# Mutating a nanobody against an archaeal flavodoxin-like protein

The target was a flavodoxin-like domain-containing protein from Archaea.

Target sequence: METLITYDSAKGDAGKVAKAICSGIKQMGFTDVNCKAADKVTAADLQRADVWIMGSPSGFLAGRRIIKVIGGAPRDSNVKGFAFDTRLPGANIGPSEKIAMAMSAKGVDVMGKTYFSLGPGNALIEGEEELAVAYGRNLVNRFR

Starting nanobody, numbered sequentially rather than by an antibody scheme: EVQLVESGGGLVQAGGSLRLSCVASGITFSDKRMAWYRQPPGNERDWVATIESKLTAYADSVKGRFTVSRDNAKNTLYLQMNSLEPEDTATYYCWDDEYAIWGQGTLVTVSS

Co-folded model of the target and the binder:
């Protein structure tokens, strides 16, 4: 089982979340995890992965880089997908919705969406990084 | 109007246990993020525990001693606190991330 985790590097700590999720998955013994910024993802990365975990911070044109990565992939109904975003408290929705829709349009089995909260300066609030690690540990239960 | 009301605080000896409750009104609980924070006397608010859906996370200082849970039918968030230490003395606050609101707080005092 090979997992691709990718994120938009824009302000809003999606990279920090992606790395925390990666750490949580590895803690469960799943070491075939490739965590890359969206601009480093190759077509080979997308084709090798059995699991896609993709996320973006909220903001102007949020999710567009991730949606572009998905758009460049061939259709594949054997991939399981998870979307995440980072957002300010009180926000009802974020780019994970559009990311999940783009995955679904490619035939990906979208298994879940989640978010993590930002505070001042578009940085994760205290406790969110630990929650992202816990999310990664729990996520492996859905790989099977 | 949305309100969070904490209760269950009090004076307890070291090694003791308390269960805090946070009751929401004006909303229906969901799987969305809620948390407990605490403010020791003369200090800033510190994160204690977060719950989203069934997923939980804890500050290192309380891991293994505190448990966060919720009962959506009762619109109530809980914090079970075991093996209390004097350093746990603080006003404990409930936080609802969806509405970005705090409760009024409940005081816990742990005596040696």
């Amino acid at each position: 089982m090979e997992t691709l985790i990718t994120y938009d590097s824009a302000k809003g700590d999606a990279g920090k979340v992606a790395k925390a999720i990666c750490s949580g998955i590895k803690q469960m013994g799943f070491t075939d995890v490739n965590c890359k910024a969206a601009d480093k993802v190759t077509a080979a990365d997308l084709q090798r992965a059995d699991v896609w975990i993709m996320g973006s911070p909220s903001g102007f044109l949020a999710g567009r880089r991730i949606i572009k990565v998905i758009g460049g992939a061939p259709r594949d109904s054997n991939v399981k997908g998870f979307a995440f975003d980072t957002r300010l408290p009180g926000a009802n929705i974020g780019p994970s919705e559009k990311i999940a829709m783009a995955m679904s349009a490619k035939g990906v089995d979208v298994m879940g969406k989640t978010y993590f909260s930002l505070g001042p300066g578009n940085a994760l609030i205290e406790g969110e990084e630990e929650l992202a690690v816990a999310y990664g540990r729990n996520l492996v239960n859905r790989f099977r | 109007e949305v309100q969070l009301v904490e209760s269950g605080g009090g004076l307890v000896q070291a090694g003791g246990s308390l269960r805090l409750s946070c009751v929401a009104s004006g909303i229906t609980f969901s799987d969305k993020r809620m948390a407990w924070y605490r403010q020791p006397p003369g200090n800033e608010r510190d994160w204690v525990a977060t719950i989203e859906s069934k997923l939980t996370a804890y500050a290192d200082s309380v891991k293994g001693r505190f448990t966060v849970s919720r009962d959506n039918a009762k619109n109530t968030l809980y914090l079970q606190m075991n093996s209390l230490e004097p350093e746990d003395t603080a006003t404990y606050y409930c936080w609802d991330d969806e509405y970005a609101i705090w409760g009024q707080g409940t005081l816990v005092t742990v005596s040696s």

All structures and outcomes described here were computed predictions, and none was measured in an experiment.

## 1. Glu52 to Asp

The variant with Glu52 to Asp, in the binder's CDR2, behaved in the predictions as an improved binder. The starting nanobody could not be placed reliably on the target, whereas this variant took up a defined position, with Asp52 against the target's helical Leu131.

Aspartate keeps the negative charge but is one methylene shorter, so the gain may have come from a better fit in limited space. This variant became the baseline.

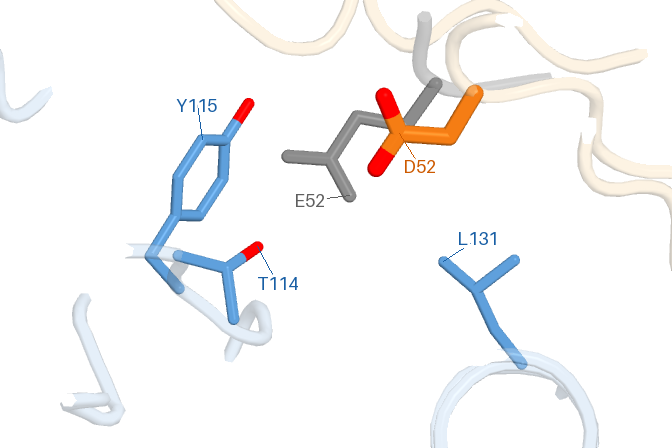
Glu52 to Asp beside target Thr114, Tyr115 and Leu131, with the old side chain gray, the new one orange and target residues blue. In every panel, a dashed line is a polar contact in that particular model; the text goes by what most predictions agree on, which may be fewer bonds.

## 2. Ala100 to Gln

With Ala100 to Gln engineered into CDR3, the target was predicted to find the binder a looser partner. Ala100 had rested on Pro89 in a target loop, and the variant had no dependable binding mode. A longer, polar side chain may have been hard to accommodate there in this baseline. The mutation was set aside.

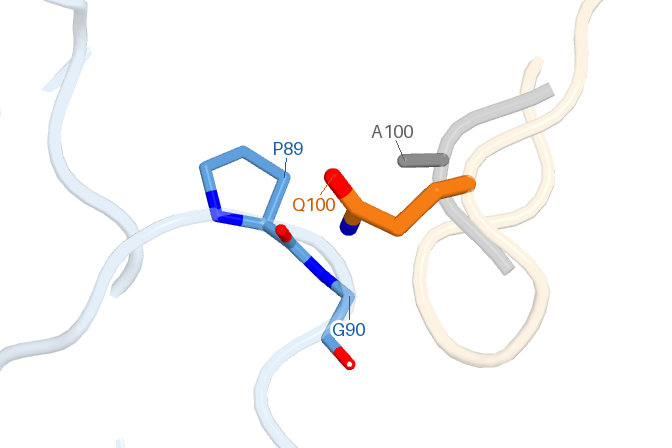
Ala100 to Gln, overlaid on the baseline pose, with target Pro89 and Gly90.

## 3. Leu55 to Ile

The binder was modified through Leu55 to Ile in CDR2, and its predicted affinity held roughly steady. Both isomers lay against Ala134, Tyr135 and Asn138 of the target helix, as might be expected of equally sized hydrophobic residues.

Elsewhere, binder Asp52 lost its contact with target Leu131, and binder Lys63 lost its salt bridge to target Glu130, at no evident net cost. The baseline kept leucine.

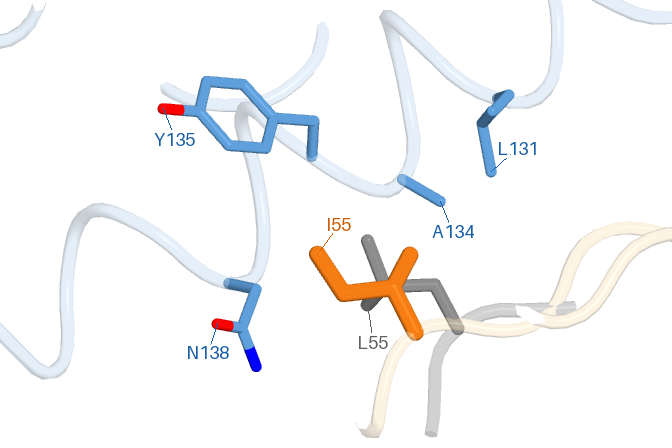
Leu55 to Ile with target Leu131, Ala134, Tyr135 and Asn138.

## 4. Arg33 to Asn

For Arg33 to Asn in CDR1, the prediction was a large setback. Arg33 had formed a salt bridge with target Glu128, donated a hydrogen bond to the backbone of target Tyr115, and leaned on Tyr115 and Leu131. With asparagine, no convincing complex emerged.

Arginine's length and charge let it join a target strand and helix at once, which a short, neutral amide probably could not do. Arg33 stayed.

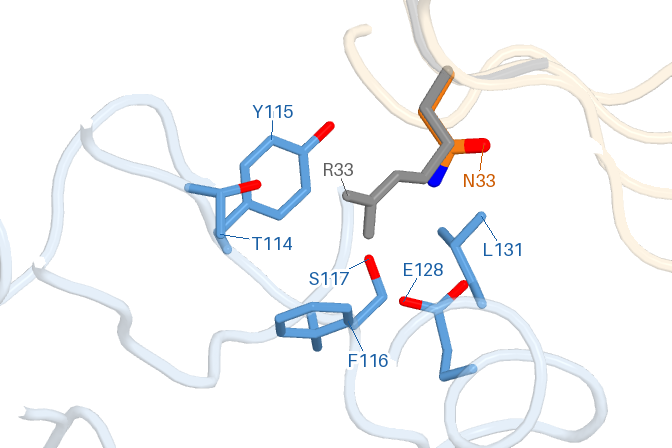
Arg33 to Asn, overlaid on the baseline pose, with target residues including Tyr115, Glu128 and Leu131.

## 5. Leu55 to Gln

The Leu55 to Gln variant was modelled as a severely compromised binder. Leucine had covered target Ala134, Tyr135 and Asn138, but with glutamine the nanobody's placement became uncertain. Burying an amide costs hydrogen bonds to water, and this patch of helix may have offered little in return. The baseline was unchanged.

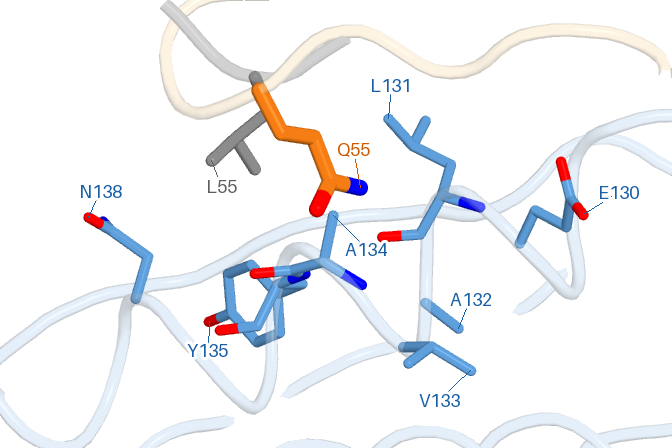
Leu55 to Gln, overlaid on the baseline pose, with target residues including Ala134, Tyr135 and Asn138.

## 6. Leu55 to Met

Engineering in Leu55 to Met gave the target a looser predicted partner. Leucine's fit against target Ala134, Tyr135 and Asn138 again gave way to an uncertain pose, although the penalty was smaller than with glutamine. Methionine is hydrophobic but unbranched and flexible, which suggested that shape mattered as well as polarity. Leucine was retained.

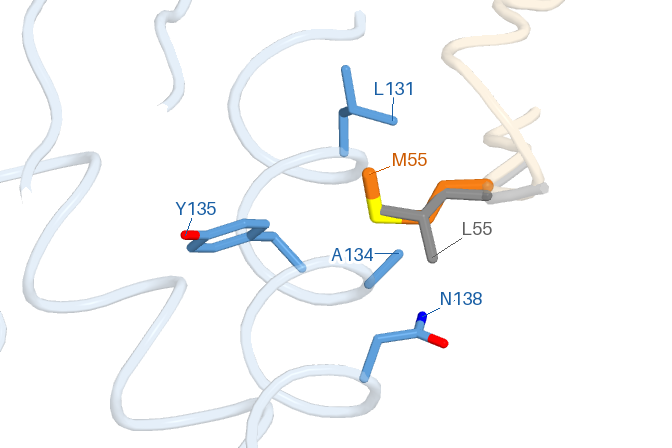
Leu55 to Met with target Leu131, Ala134, Tyr135 and Asn138.

## 7. Ala57 to His and Tyr58 to His

CDR2 was modified through Ala57 to His and Tyr58 to His together, and computed affinity fell steeply. Ala57 had sat against target Glu130, which Tyr58 only grazed. The double variant could not be positioned with confidence.

An imidazole ring may have been too bulky where a methyl group had met the helix, but neither mutation was tested alone, so the blame could not be assigned. Both were dropped.

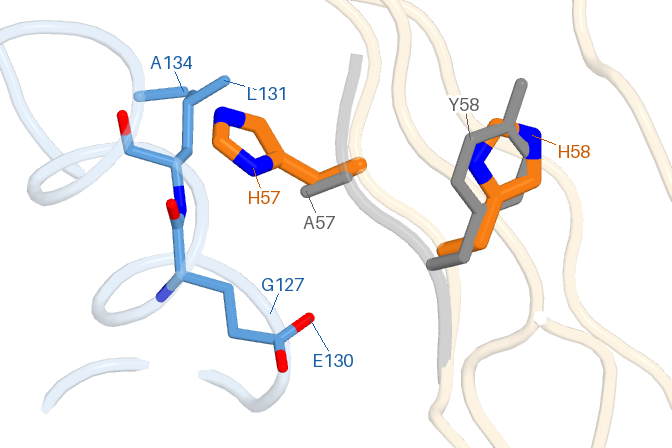
Ala57 to His and Tyr58 to His, overlaid on the baseline pose, with target Gly127, Glu130, Leu131 and Ala134.

## 8. Leu55 to Pro

Leu55 to Pro amounted to a major predicted setback. No reliable arrangement replaced leucine's contacts with target Ala134, Tyr135 and Asn138. Proline has less reach, restricts the backbone and lacks an amide hydrogen, so it may have both removed packing and distorted CDR2. The baseline stood.

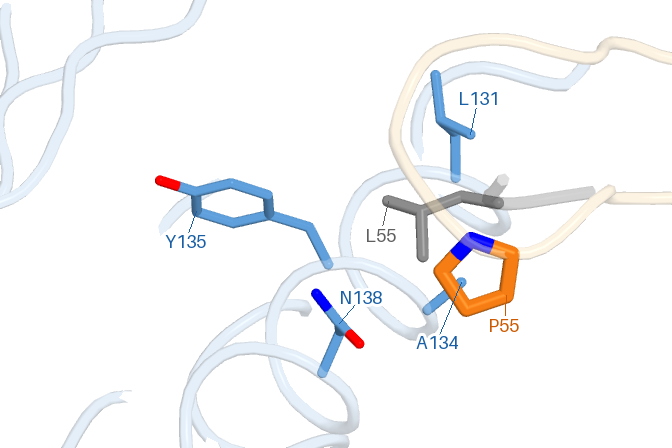
Leu55 to Pro, overlaid on the baseline pose, with target Leu131, Ala134, Tyr135 and Asn138.

## 9. Ala100 to Gly

The Ala100 to Gly variant behaved computationally as a badly compromised binder. Alanine had touched target Pro89, whereas glycine left the complex without a trustworthy pose. Removing the methyl group plausibly cost a small hydrophobic contact and also made CDR3 more flexible. Glycine was not carried forward.

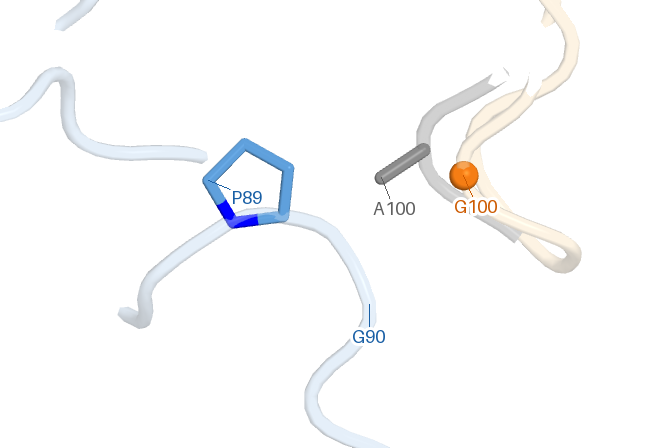
Ala100 to Gly, overlaid on the baseline pose, with target Pro89 and Gly90.

## 10. Asp97 to Phe

With Asp97 to Phe built into CDR3, the target was expected to find the binder a tighter partner. Aspartate had hydrogen-bonded to target Tyr115 and Ser117. Phenylalanine instead pressed against target Ser117 and Glu128, while keeping the main-chain hydrogen bond with target Gly90. The salt bridge from binder Lys63 to target Glu130 disappeared.

The ring probably filled the space better, and removing a negative charge near Glu128 may also have helped. This variant became the baseline.

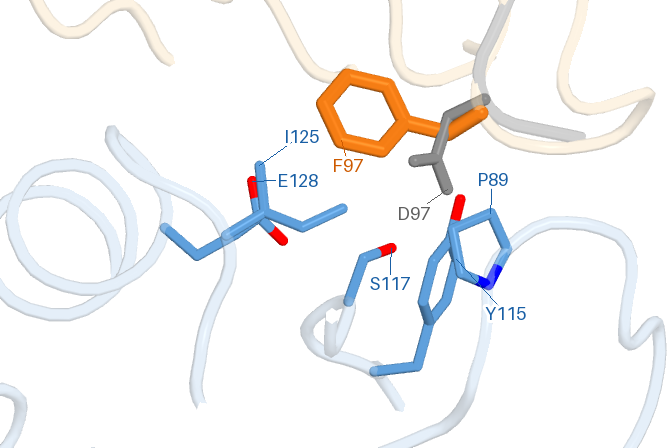
Asp97 to Phe with target Pro89, Tyr115, Ser117, Ile125 and Glu128.

## 11. Glu98 to Tyr

The binder was altered through Glu98 to Tyr in CDR3, and its modelled affinity stayed about level. Glutamate had only brushed target Gly90 and Asn92. Tyrosine made a backbone-to-backbone hydrogen bond with Gly90, and both lay against Asn92 and hydrogen-bonded to it. Binder Arg33 also gained packing against target Phe116 and Glu128.

The contacts did not explain why these additions brought no benefit. The baseline kept Glu98.

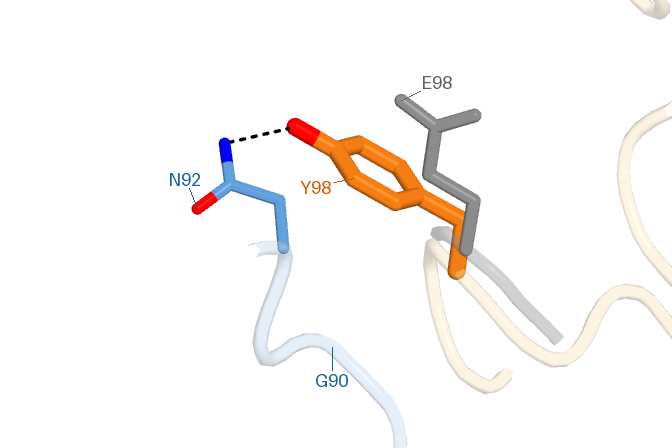
Glu98 to Tyr with target Gly90 and Asn92.

## 12. Phe97 to Gly

The computed verdict on Phe97 to Gly was a setback. The ring's packing against target Ser117 and Glu128 was lost, along with the backbone hydrogen bond to target Gly90, leaving only glancing contact with Pro89 and Gly90.

Binder Lys63 regained its salt bridge to target Glu130, but this evidently did not compensate. The result supported the value of bulk at position 97, and phenylalanine stayed.

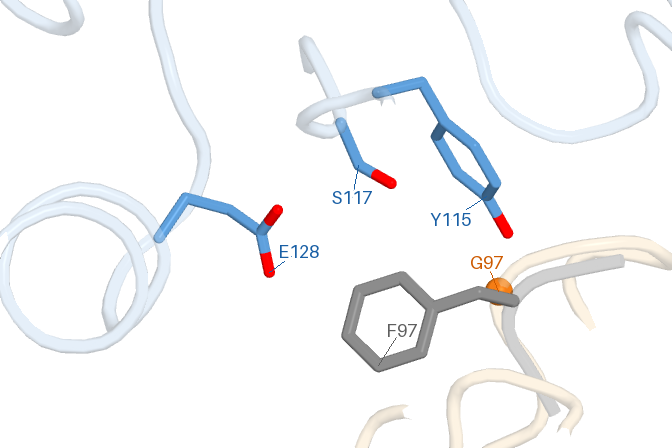
Phe97 to Gly with target Tyr115, Ser117 and Glu128.

## 13. Leu55 to Ile

The Leu55 to Ile variant, now made on the baseline carrying Phe97, behaved as an improved binder in the prediction. In this background leucine reached only target Tyr135 and Asn138, and isoleucine added Ala134.

Isoleucine branches closer to the backbone, which may have helped it meet that small residue. In variant 3, leucine had already touched Ala134, perhaps leaving nothing to gain. Ile55 joined the baseline.

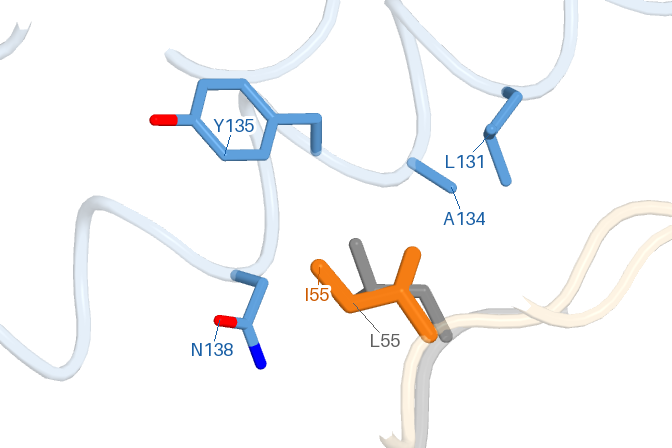
Leu55 to Ile beside target Leu131, Ala134, Tyr135 and Asn138.

## 14. Lys54 to Asp and Thr56 to Leu

Once Lys54 to Asp and Thr56 to Leu were engineered into CDR2, the target had a tighter predicted partner. Lys54 had made no persistent contact, while Asp54 just reached target Asn138. Thr56 had skimmed target Leu131 and Ala134, and Leu56 skimmed only Ala134.

Such faint contacts did not account for the gain, and neither mutation could be credited alone. Both entered the baseline.

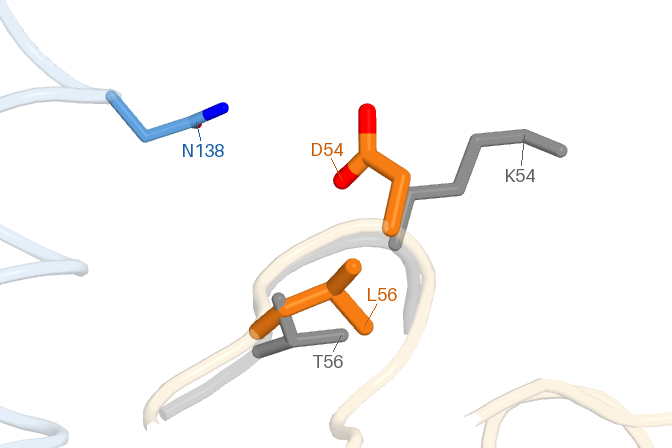
Lys54 to Asp and Thr56 to Leu with target Asn138.

## 15. Phe29 to Ile, Lys32 to Gly and Ala100 to Gln

The binder was modified through Phe29 to Ile, Lys32 to Gly and Ala100 to Gln, and its predicted affinity rose. Positions 29 and 32, in CDR1, had no lasting contact with the target before or after. Gln100 lay against target Pro89 and Gly90, where alanine had met only Pro89.

Elsewhere, binder Tyr37 lost its hydrogen bond to the backbone of target Glu126, binder Trp95 came off target Pro89, and binder Phe97 lost its backbone bond with target Gly90.

Ala100 to Gln alone had been unfavorable in variant 2, so its effect probably depended on context, or the CDR1 mutations outweighed it. Their contributions could not be separated, and all three were kept.

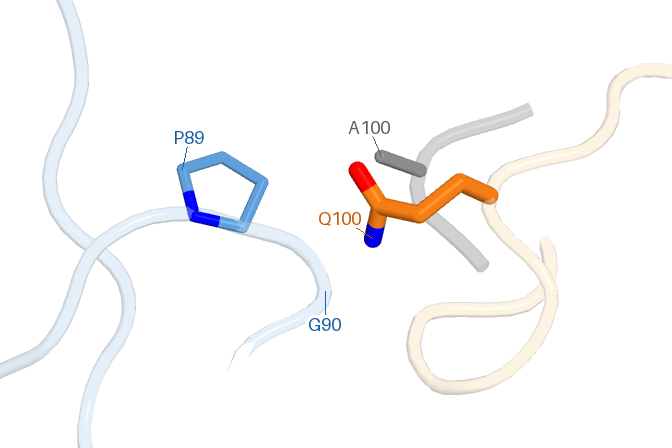
Ala100 to Gln with target Pro89 and Gly90.

## The resulting design

Variant 15 was the best overall, with a confidently modelled interface and a far better predicted outcome than the start. It carried Ile29, Gly32, Asp52, Asp54, Ile55, Leu56, Phe97 and Gln100.

Final sequence: EVQLVESGGGLVQAGGSLRLSCVASGITISDGRMAWYRQPPGNERDWVATIDSDILAYADSVKGRFTVSRDNAKNTLYLQMNSLEPEDTATYYCWDFEYQIWGQGTLVTVSS

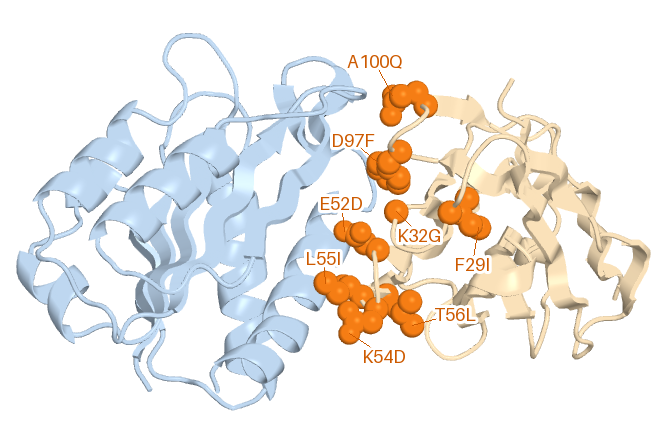
The whole final complex, with the target pale blue, the binder pale orange and side chains that differ from the start as orange spheres.

## What this target wanted from a binder

The predictions favored a long, positive side chain at binder position 33, where arginine paired with target Glu128 and hydrogen-bonded to Thr114 and the Tyr115 backbone. They also favored a branched hydrophobic residue at 55, ultimately isoleucine, against target Ala134, Tyr135 and Asn138, and an aromatic ring at 97 against target Ser117, Ile125 and Glu128.

Compact binder residues, Thr50, Asp52 and Ala57, surrounded target Leu131, while framework Trp47 covered target Glu126, Gly127 and Glu130. Binder Asp46 remained near the like-charged target Glu126, a possible liability that went untested. Position 100 needed a side chain against target Pro89, either alanine or, in the final background, glutamine.

The predictions argued against asparagine at 33, the longer glutamate at 52, glutamine, methionine or proline at 55, paired histidines at 57 and 58, and glycine at 97 or 100. Overall they favored close-fitting side chains around the arginine anchor, each judged in its current background.